# A nanobody against a bacterial DUF5615 domain-containing protein

The starting design is a nanobody that lays CDR2 along a helix of its target, a bacterial DUF5615 domain-containing protein, and runs CDR3 beside a target strand. All structures and binding outcomes here are computed predictions, not measurements.

Target: MIKLLADENFDNTIIRGLLRRQPNIDIIRVQDTELSGANDPTVLAWAAKENRILLTHDVATITRYAYERIAKEQAMPGVIEVVSGSQVGRVIEDILMLLECSFDGELADQIYYLPLP

Starting design: QVQLVESGGGLVQPGGSLRLSCAASGFTLRRNMMTWVRQAPGKGPEWIAVIFKDVTLHRTDSTKGRFTISRDNAKNTLYLQMTSLKPEDTALYYCAKVNLQLRDDGLDYRGPGTQVTVSS

Backbone model:
């Protein structure tokens, strides 16, 4: 079962919509954990420890640190980059498709860009 | 060598039906996200529907309920069943392999397309 971690600035409307559609989704927010305010490398390390895929709008620094973890052969369960200002309904559909169609670990070492056009 | 080849297009009257086929070689459809996209003259590409494993998503509201994406993994072939065709459906239809790791249009490979023309 895939588990998600939403980056601190991730759009709460998307999170609420995901849970409305599938109440059993295992998703937590950085701000609701001991990580509130933590920098990107710390968030990524915690996500790896907890085997959670990171949801983020940050296409610059998160992406770079994620690739650095891969290059150092450190665990990286996966990152889903969501374009800021995207239509929420499309993003929700695309995330739900990934969750339904993917086995645990199948998204590891990859960065995914949503929504689909 | 990856190749996608569409067939089944043609001239059809409004209200008619067509079934488009997309034969894939060089990779298997089973584990890949696939889409049908249409392109009308002077318009941008329009994703009709996406299929990934056992899940389908419809992307174009005007075709929802009329067009159905499906695949036959044994034949490595993707299908688009079109019904209740309208002149507005006139376009070049092509299948494509989706790559979520691309920032741009999200497509690895596409076929050359098959023309569908709906006219009285």

Numbering is sequential along each chain and follows no antibody scheme. Binder M33, W47, V50 and L100 gather around target L116, while binder K53 and R59 form salt bridges with target E106 and D94, respectively. Each round changes the binder and ranks the variant against the best design so far.

## CDR2 and CDR3 across the helix and strand

Problem 1. Binder F52 touches target M97 and C101, V98 grazes target L116, and Q101 meets target Q110 and Y112. Does F52->I + V98->M + Q101->L bind more tightly or more loosely?

Solution. Far more loosely, by prediction, and the variant cannot be placed reliably. Leucine cannot keep glutamine's hydrogen bond to target Q110, but any of the changes could be responsible.

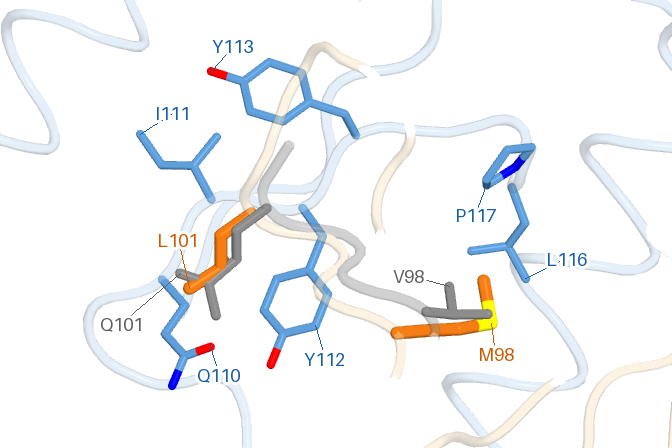
Q101->L + V98->M near target Q110, Y112 and L116, with old side chains gray, new ones orange and target residues blue. These views use one predicted model apiece and draw its polar contacts as dashes; the discussion ignores those that don't recur across predictions.

Problem 2. Binder F52 and V55 rest on target M97 and C101, while T56 has no lasting contact. Does F52->W + V55->I + T56->S give better affinity?

Solution. No, predicted affinity is about equal. W52 adds target L98 and I55 keeps valine's partners, suggesting that extra hydrophobic bulk offers little here.

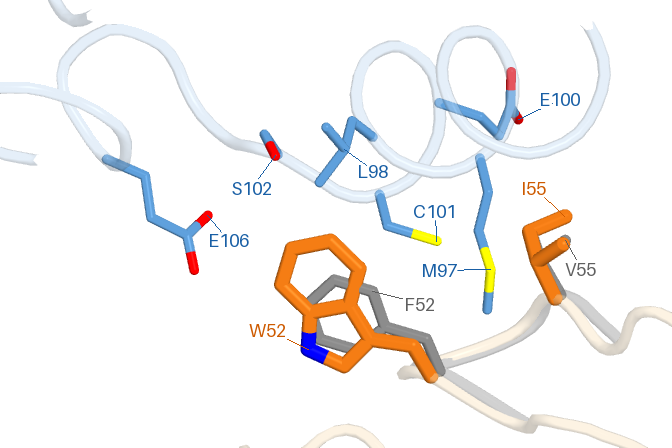
F52->W + V55->I beside target M97, L98, E100 and C101.

Problem 3. Binder M33 touches target M97 and L116, K53 bonds to target E106 and the C101 backbone, and Q101 bonds to target Q110. How does M33->L + K53->Y + Q101->Y affect the favorability of binding?

Solution. It drops steeply in the model, leaving no dependable pose. Trading polar links for bulky rings may be costly, though no change is isolated.

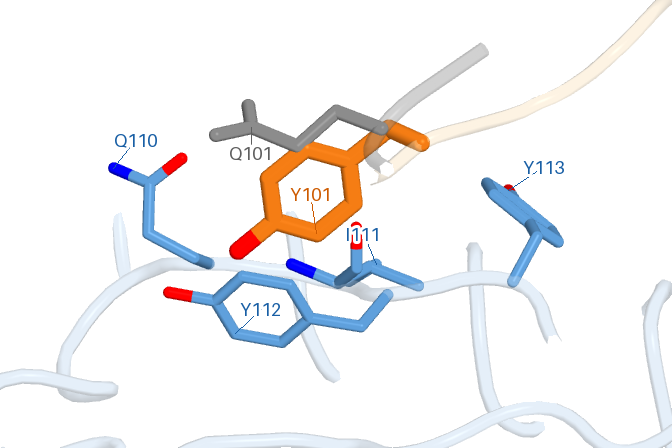
Q101->Y, overlaid on the earlier pose, near target Q110 through Y113.

## The end of the target helix

Problem 4. Binder F52 lies against target M97 and C101. How is binding affected by F52->R?

Solution. Positively, the model predicts, and this becomes the best design so far. R52 pairs with target E106, hydrogen-bonds to the target C101 backbone and touches target F103, while binder K53 gives up its matching polar links. Arginine's long, charged side chain probably suits this boundary between nonpolar and acidic surface.

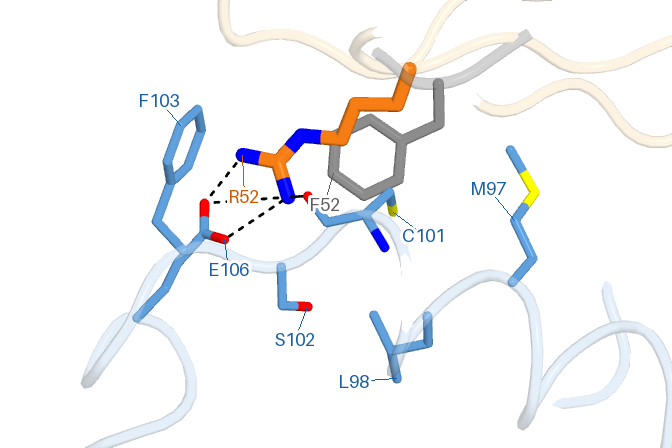
F52->R among target C101, F103 and E106.

Problem 5. Binder R52 pairs with target E106, while L29 and L107 lack stable contacts. How would L29->F + R52->A + L107->I change the interaction?

Solution. It is predicted to weaken it, so R52 stays. A52 touches target M97 and C101 but loses the salt bridge, a plausible cost in this design.

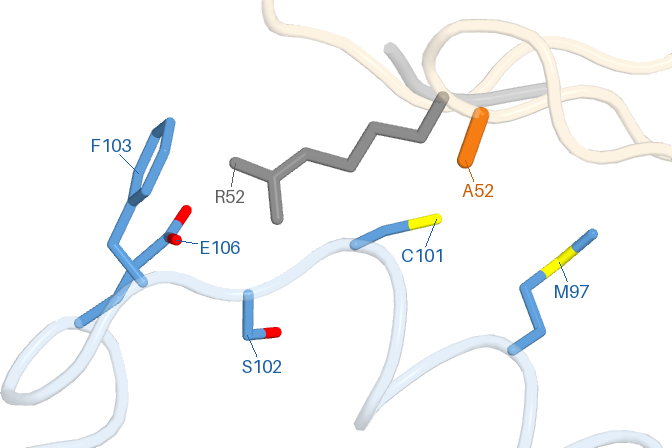
R52->A near target M97, C101 and E106.

## CDR3 and the neighboring loops

Problem 6. Binder R30 and G106 have no regular partners, and L102 skims target Y113. Does R30->S + L102->D + G106->P make the binder stickier?

Solution. Yes, it is predicted to be stickier, and all three changes carry forward. P106 meets target P117, and binder K53 regains its bond to the target C101 backbone. Proline may also stiffen CDR3, but its share cannot be separated.

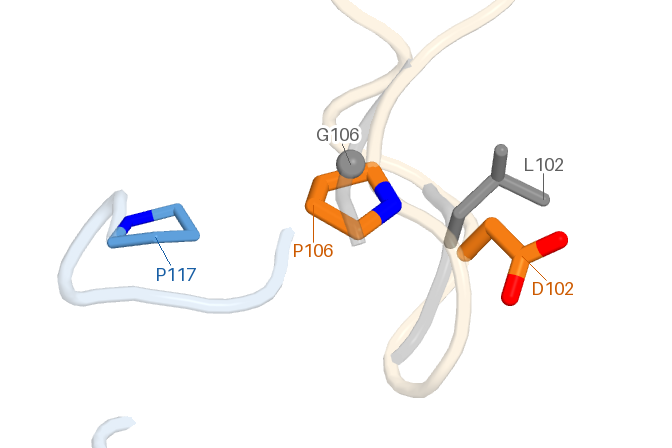
L102->D + G106->P with target P117.

Problem 7. Binder Q101 hydrogen-bonds to target Q110 and touches target Y112, while L29 and L107 remain unengaged. Does L29->F + Q101->N + L107->I tighten or loosen binding?

Solution. It tightens predicted binding, and the set is kept. N101 retains both partners and adds a hydrogen bond to the target I111 backbone. The shorter amide may fit the strand better, although F29 and I107 could help indirectly.

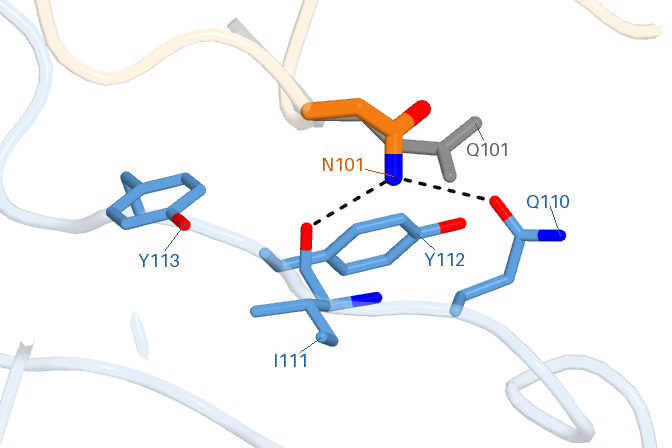
Q101->N beside target Q110, I111 and Y112.

## CDR2 along the helix

Problem 8. Binder R52 now touches target L98 and C101 and bonds to target S102 and E106. Does R52->A alone improve affinity?

Solution. No, computed affinity is about equal, and R52 remains. A52 touches only target M97 and C101. Binder K53 also pairs with target E106 in the best design so far, which may make arginine more dispensable than in round 5.

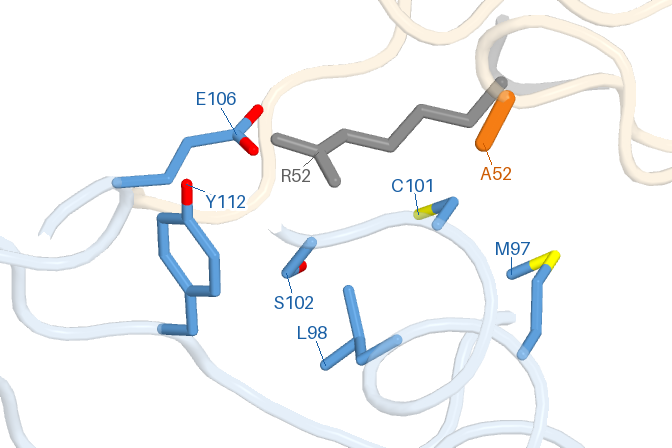
R52->A near target M97, L98, S102 and E106.

Problem 9. Binder L57 lies on target E93, D94 and M97, R59 pairs with target D94, and L100 touches target Y112 and L116. What does L57->Y + R59->L + L100->I do to the favorability of binding?

Solution. It falls sharply in the prediction, with no trustworthy placement. Leucine cannot supply the salt bridge, and the other altered shapes may add to the loss.

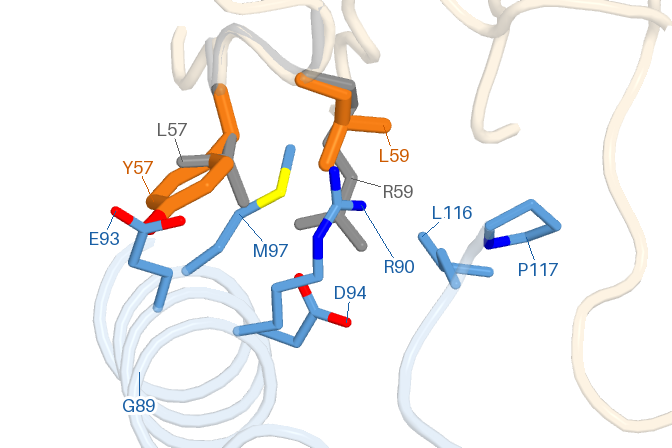
R59->L + L57->Y, overlaid on the earlier pose, near target R90, D94 and M97.

Problem 10. Besides pairing with target D94, binder R59 hydrogen-bonds to the backbone of target L116 and P117. How is binding affected by R59->Q?

Solution. Very negatively, according to the model. Q59 holds no lasting contact, and binder W47 loses target L116. Arginine's charge and reach appear to anchor this region, despite the like charge of target R90 nearby.

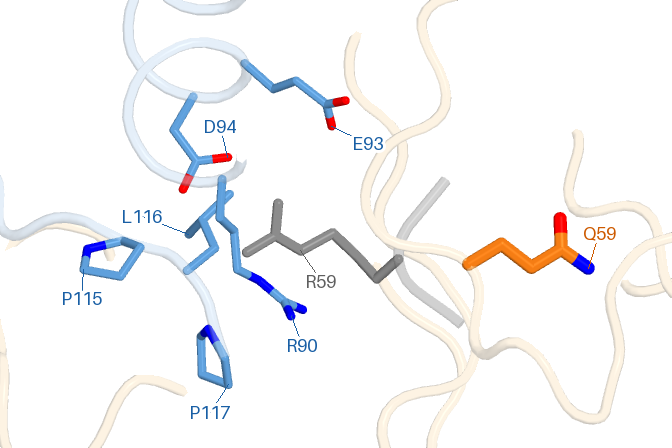
R59->Q among target R90, D94, L116 and P117.

Problem 11. Binder R52 pairs with target E106, N101 bonds to target Q110 and I111, and D102 brushes target Y113. How would R52->W + N101->Q + D102->G alter the interaction?

Solution. It would be expected to weaken it. W52 covers target M97, L98 and C101 without polar links, and binder Q101 misses the target I111 backbone. Since position 52 tolerates alanine in round 8, that missing bond or a more flexible CDR3 may matter more.

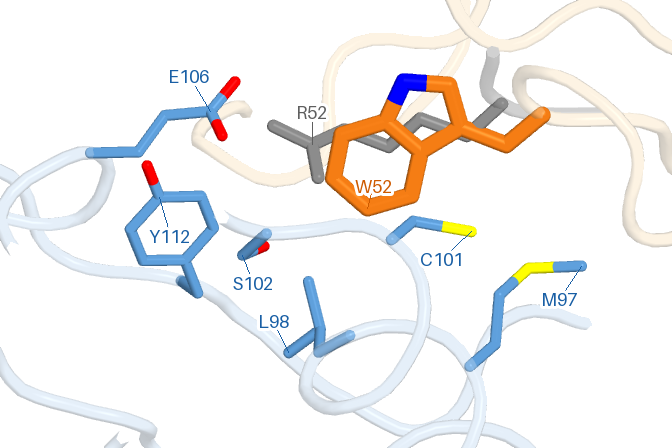
R52->W beside target M97, L98 and C101.

Problem 12. Binder I51 only grazes target M97. Does I51->F make the binder stickier?

Solution. No, it is modelled as about equally sticky, and I51 stays. Nearby contacts shift, but F51 hardly reaches the target either, so its ring probably adds little.

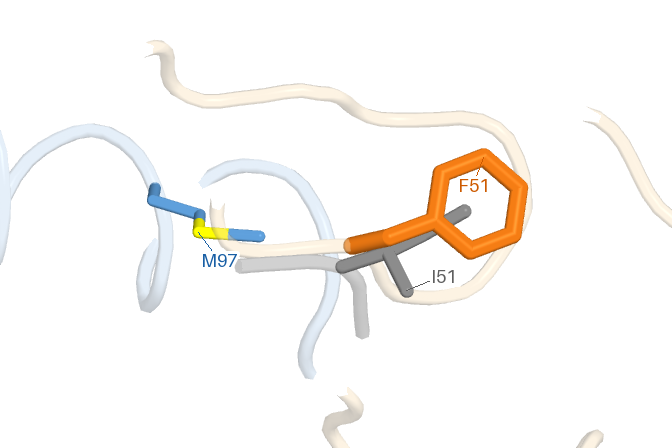
I51->F with target M97.

## The surface around target Y112 and L116

Problem 13. Binder L100 touches target Y112 and L116, N101 bonds to target Q110 and I111, and D102 skims target Y113. Is binding tighter or looser with L100->V + N101->T + D102->I?

Solution. Far looser, the model predicts. V100 keeps leucine's partners, but T101 makes neither of asparagine's hydrogen bonds. That loss may contribute, as may three consecutive beta-branched residues constraining the loop.

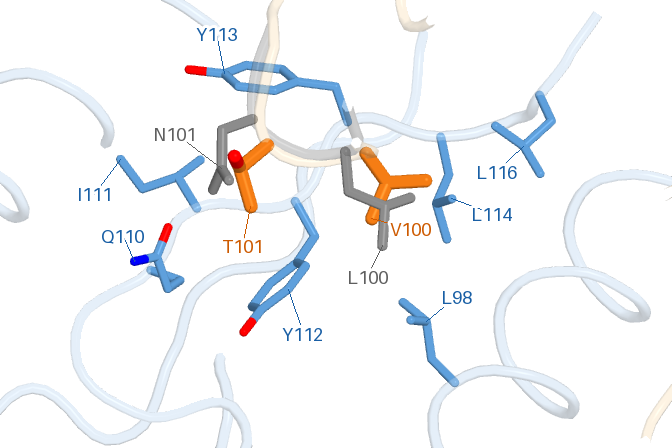
L100->V + N101->T near target Q110, I111, Y112 and L116.

Problem 14. Binder K53 pairs with target E106, R59 pairs with target D94, and R103 leans on target Y113. Does K53->F + R59->K + R103->L give better affinity?

Solution. No, predicted affinity is much poorer, and the pose is uncertain. Lysine keeps the charge at 59 but may not reproduce arginine's spread of hydrogen bonds. The other two changes remove charges, so the cause stays open.

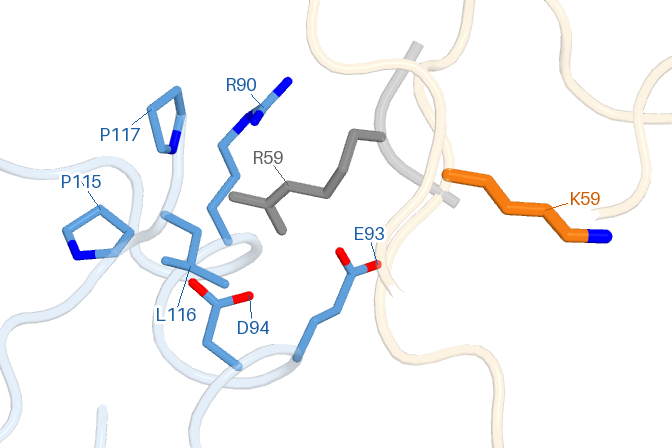
R59->K, overlaid on the earlier pose, near target D94, L116 and P117.

Problem 15. Binder M33 sits against target M97 and L116. How does the thermodynamic favorability of binding respond to M33->K?

Solution. It goes far down in the prediction, and no convincing pose emerges. The likely reason is the cost of burying a charge between nonpolar side chains.

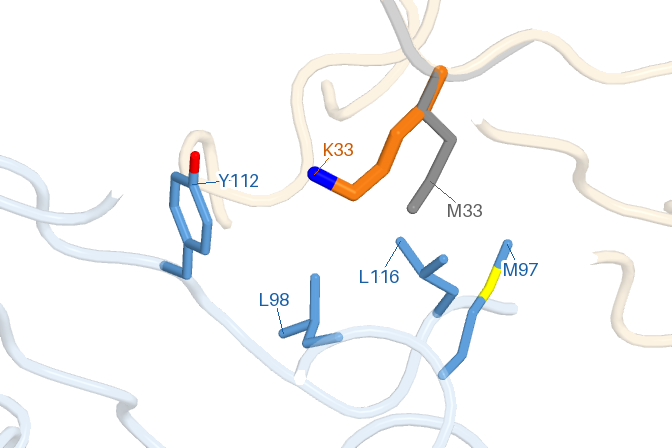
M33->K, overlaid on the earlier pose, among target M97, L98, Y112 and L116.

## The edges near target Y113 and E106

Problem 16. Binder D102 makes only glancing contact with target Y113. How is binding affected by D102->R?

Solution. Hardly at all, by prediction, so D102 stays. R102 is just as peripheral, though binder R103 gains contact with target V59. Charge at this position seems unimportant.

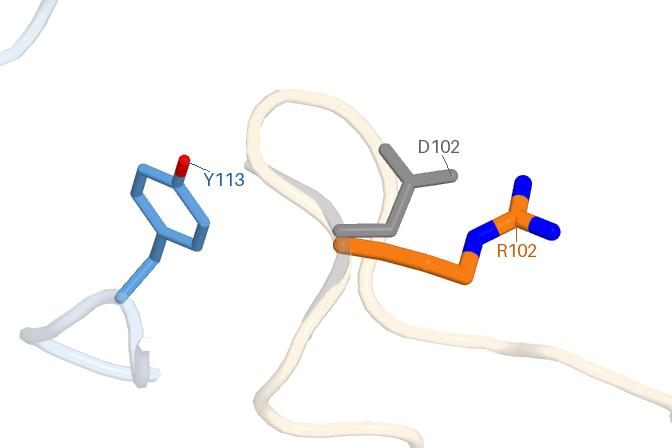
D102->R beside target Y113.

Problem 17. Binder R52 and K53 both engage target C101 and E106, and P106 touches target P117. How would R52->L + K53->R + P106->L change the interaction?

Solution. The model says it would weaken it. R53 keeps lysine's links and L106 still meets target P117, while L52 makes only nonpolar contacts. Losing proline's rigidity could matter, but the contacts do not settle it.

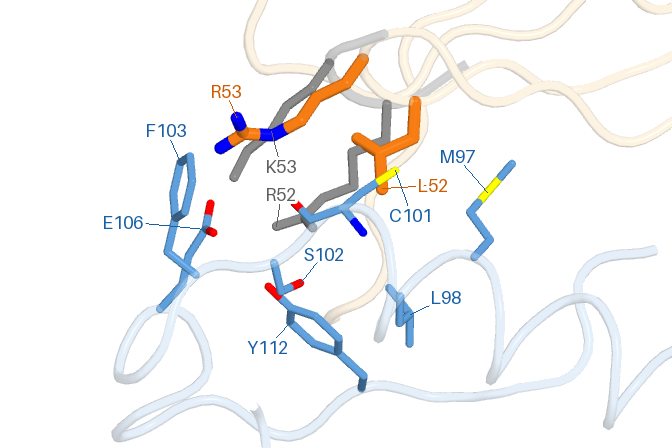
R52->L + K53->R near target C101, F103 and E106.

Problem 18. Binder R52 bonds to target S102 and E106, L100 nestles against target Y112 and L116, and D102 brushes target Y113. Is the binder stickier with R52->S + L100->G + D102->S?

Solution. No, it is predicted to be far less sticky. S52 touches only target C101, and G100 keeps the backbone bond to target Y113 but loses leucine's packing. Positions 52 and 102 each tolerate a single change in other rounds, making the missing leucine the likeliest cause.

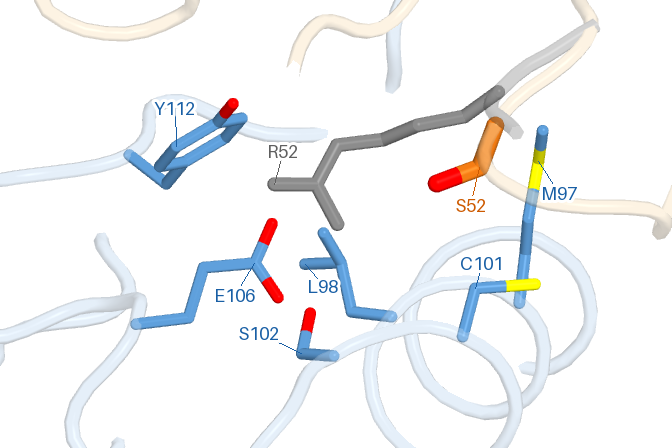
R52->S near target C101, S102 and E106.

## The whole interface

The best design overall comes from round 7 and is predicted to bind far better than the start. It carries L29->F + R30->S + F52->R + Q101->N + L102->D + G106->P + L107->I.

Final design: QVQLVESGGGLVQPGGSLRLSCAASGFTFSRNMMTWVRQAPGKGPEWIAVIRKDVTLHRTDSTKGRFTISRDNAKNTLYLQMTSLKPEDTALYYCAKVNLNDRDDPIDYRGPGTQVTVSS

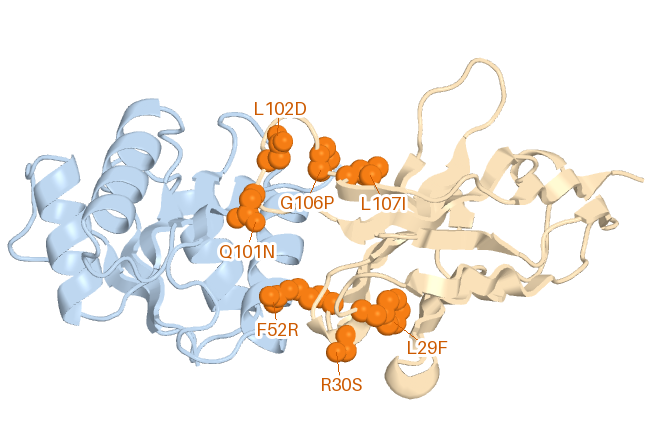
The final complex, with the target pale blue, the binder pale orange and side chains that differ from the start as orange spheres.

The predictions favor a nonpolar center flanked by well-placed polar links. Single changes give the clearest support to binder M33, against target M97 and L116, and binder R59, which reaches target D94 and the backbone of target L116 and P117. Combined changes suggest leucine at binder position 100 for packing, asparagine at 101 for hydrogen bonds to the strand, and proline at 106 against target P117. A positive side chain near target E106 also appears favored, although R52 can be spared in a design where K53 makes that link.

Binder positions 51 and 102 look permissive. The predictions argue against putting a charge at 33 or replacing arginine at 59 and, less directly, against stripping the side chain from 100 or giving up the amide at 101.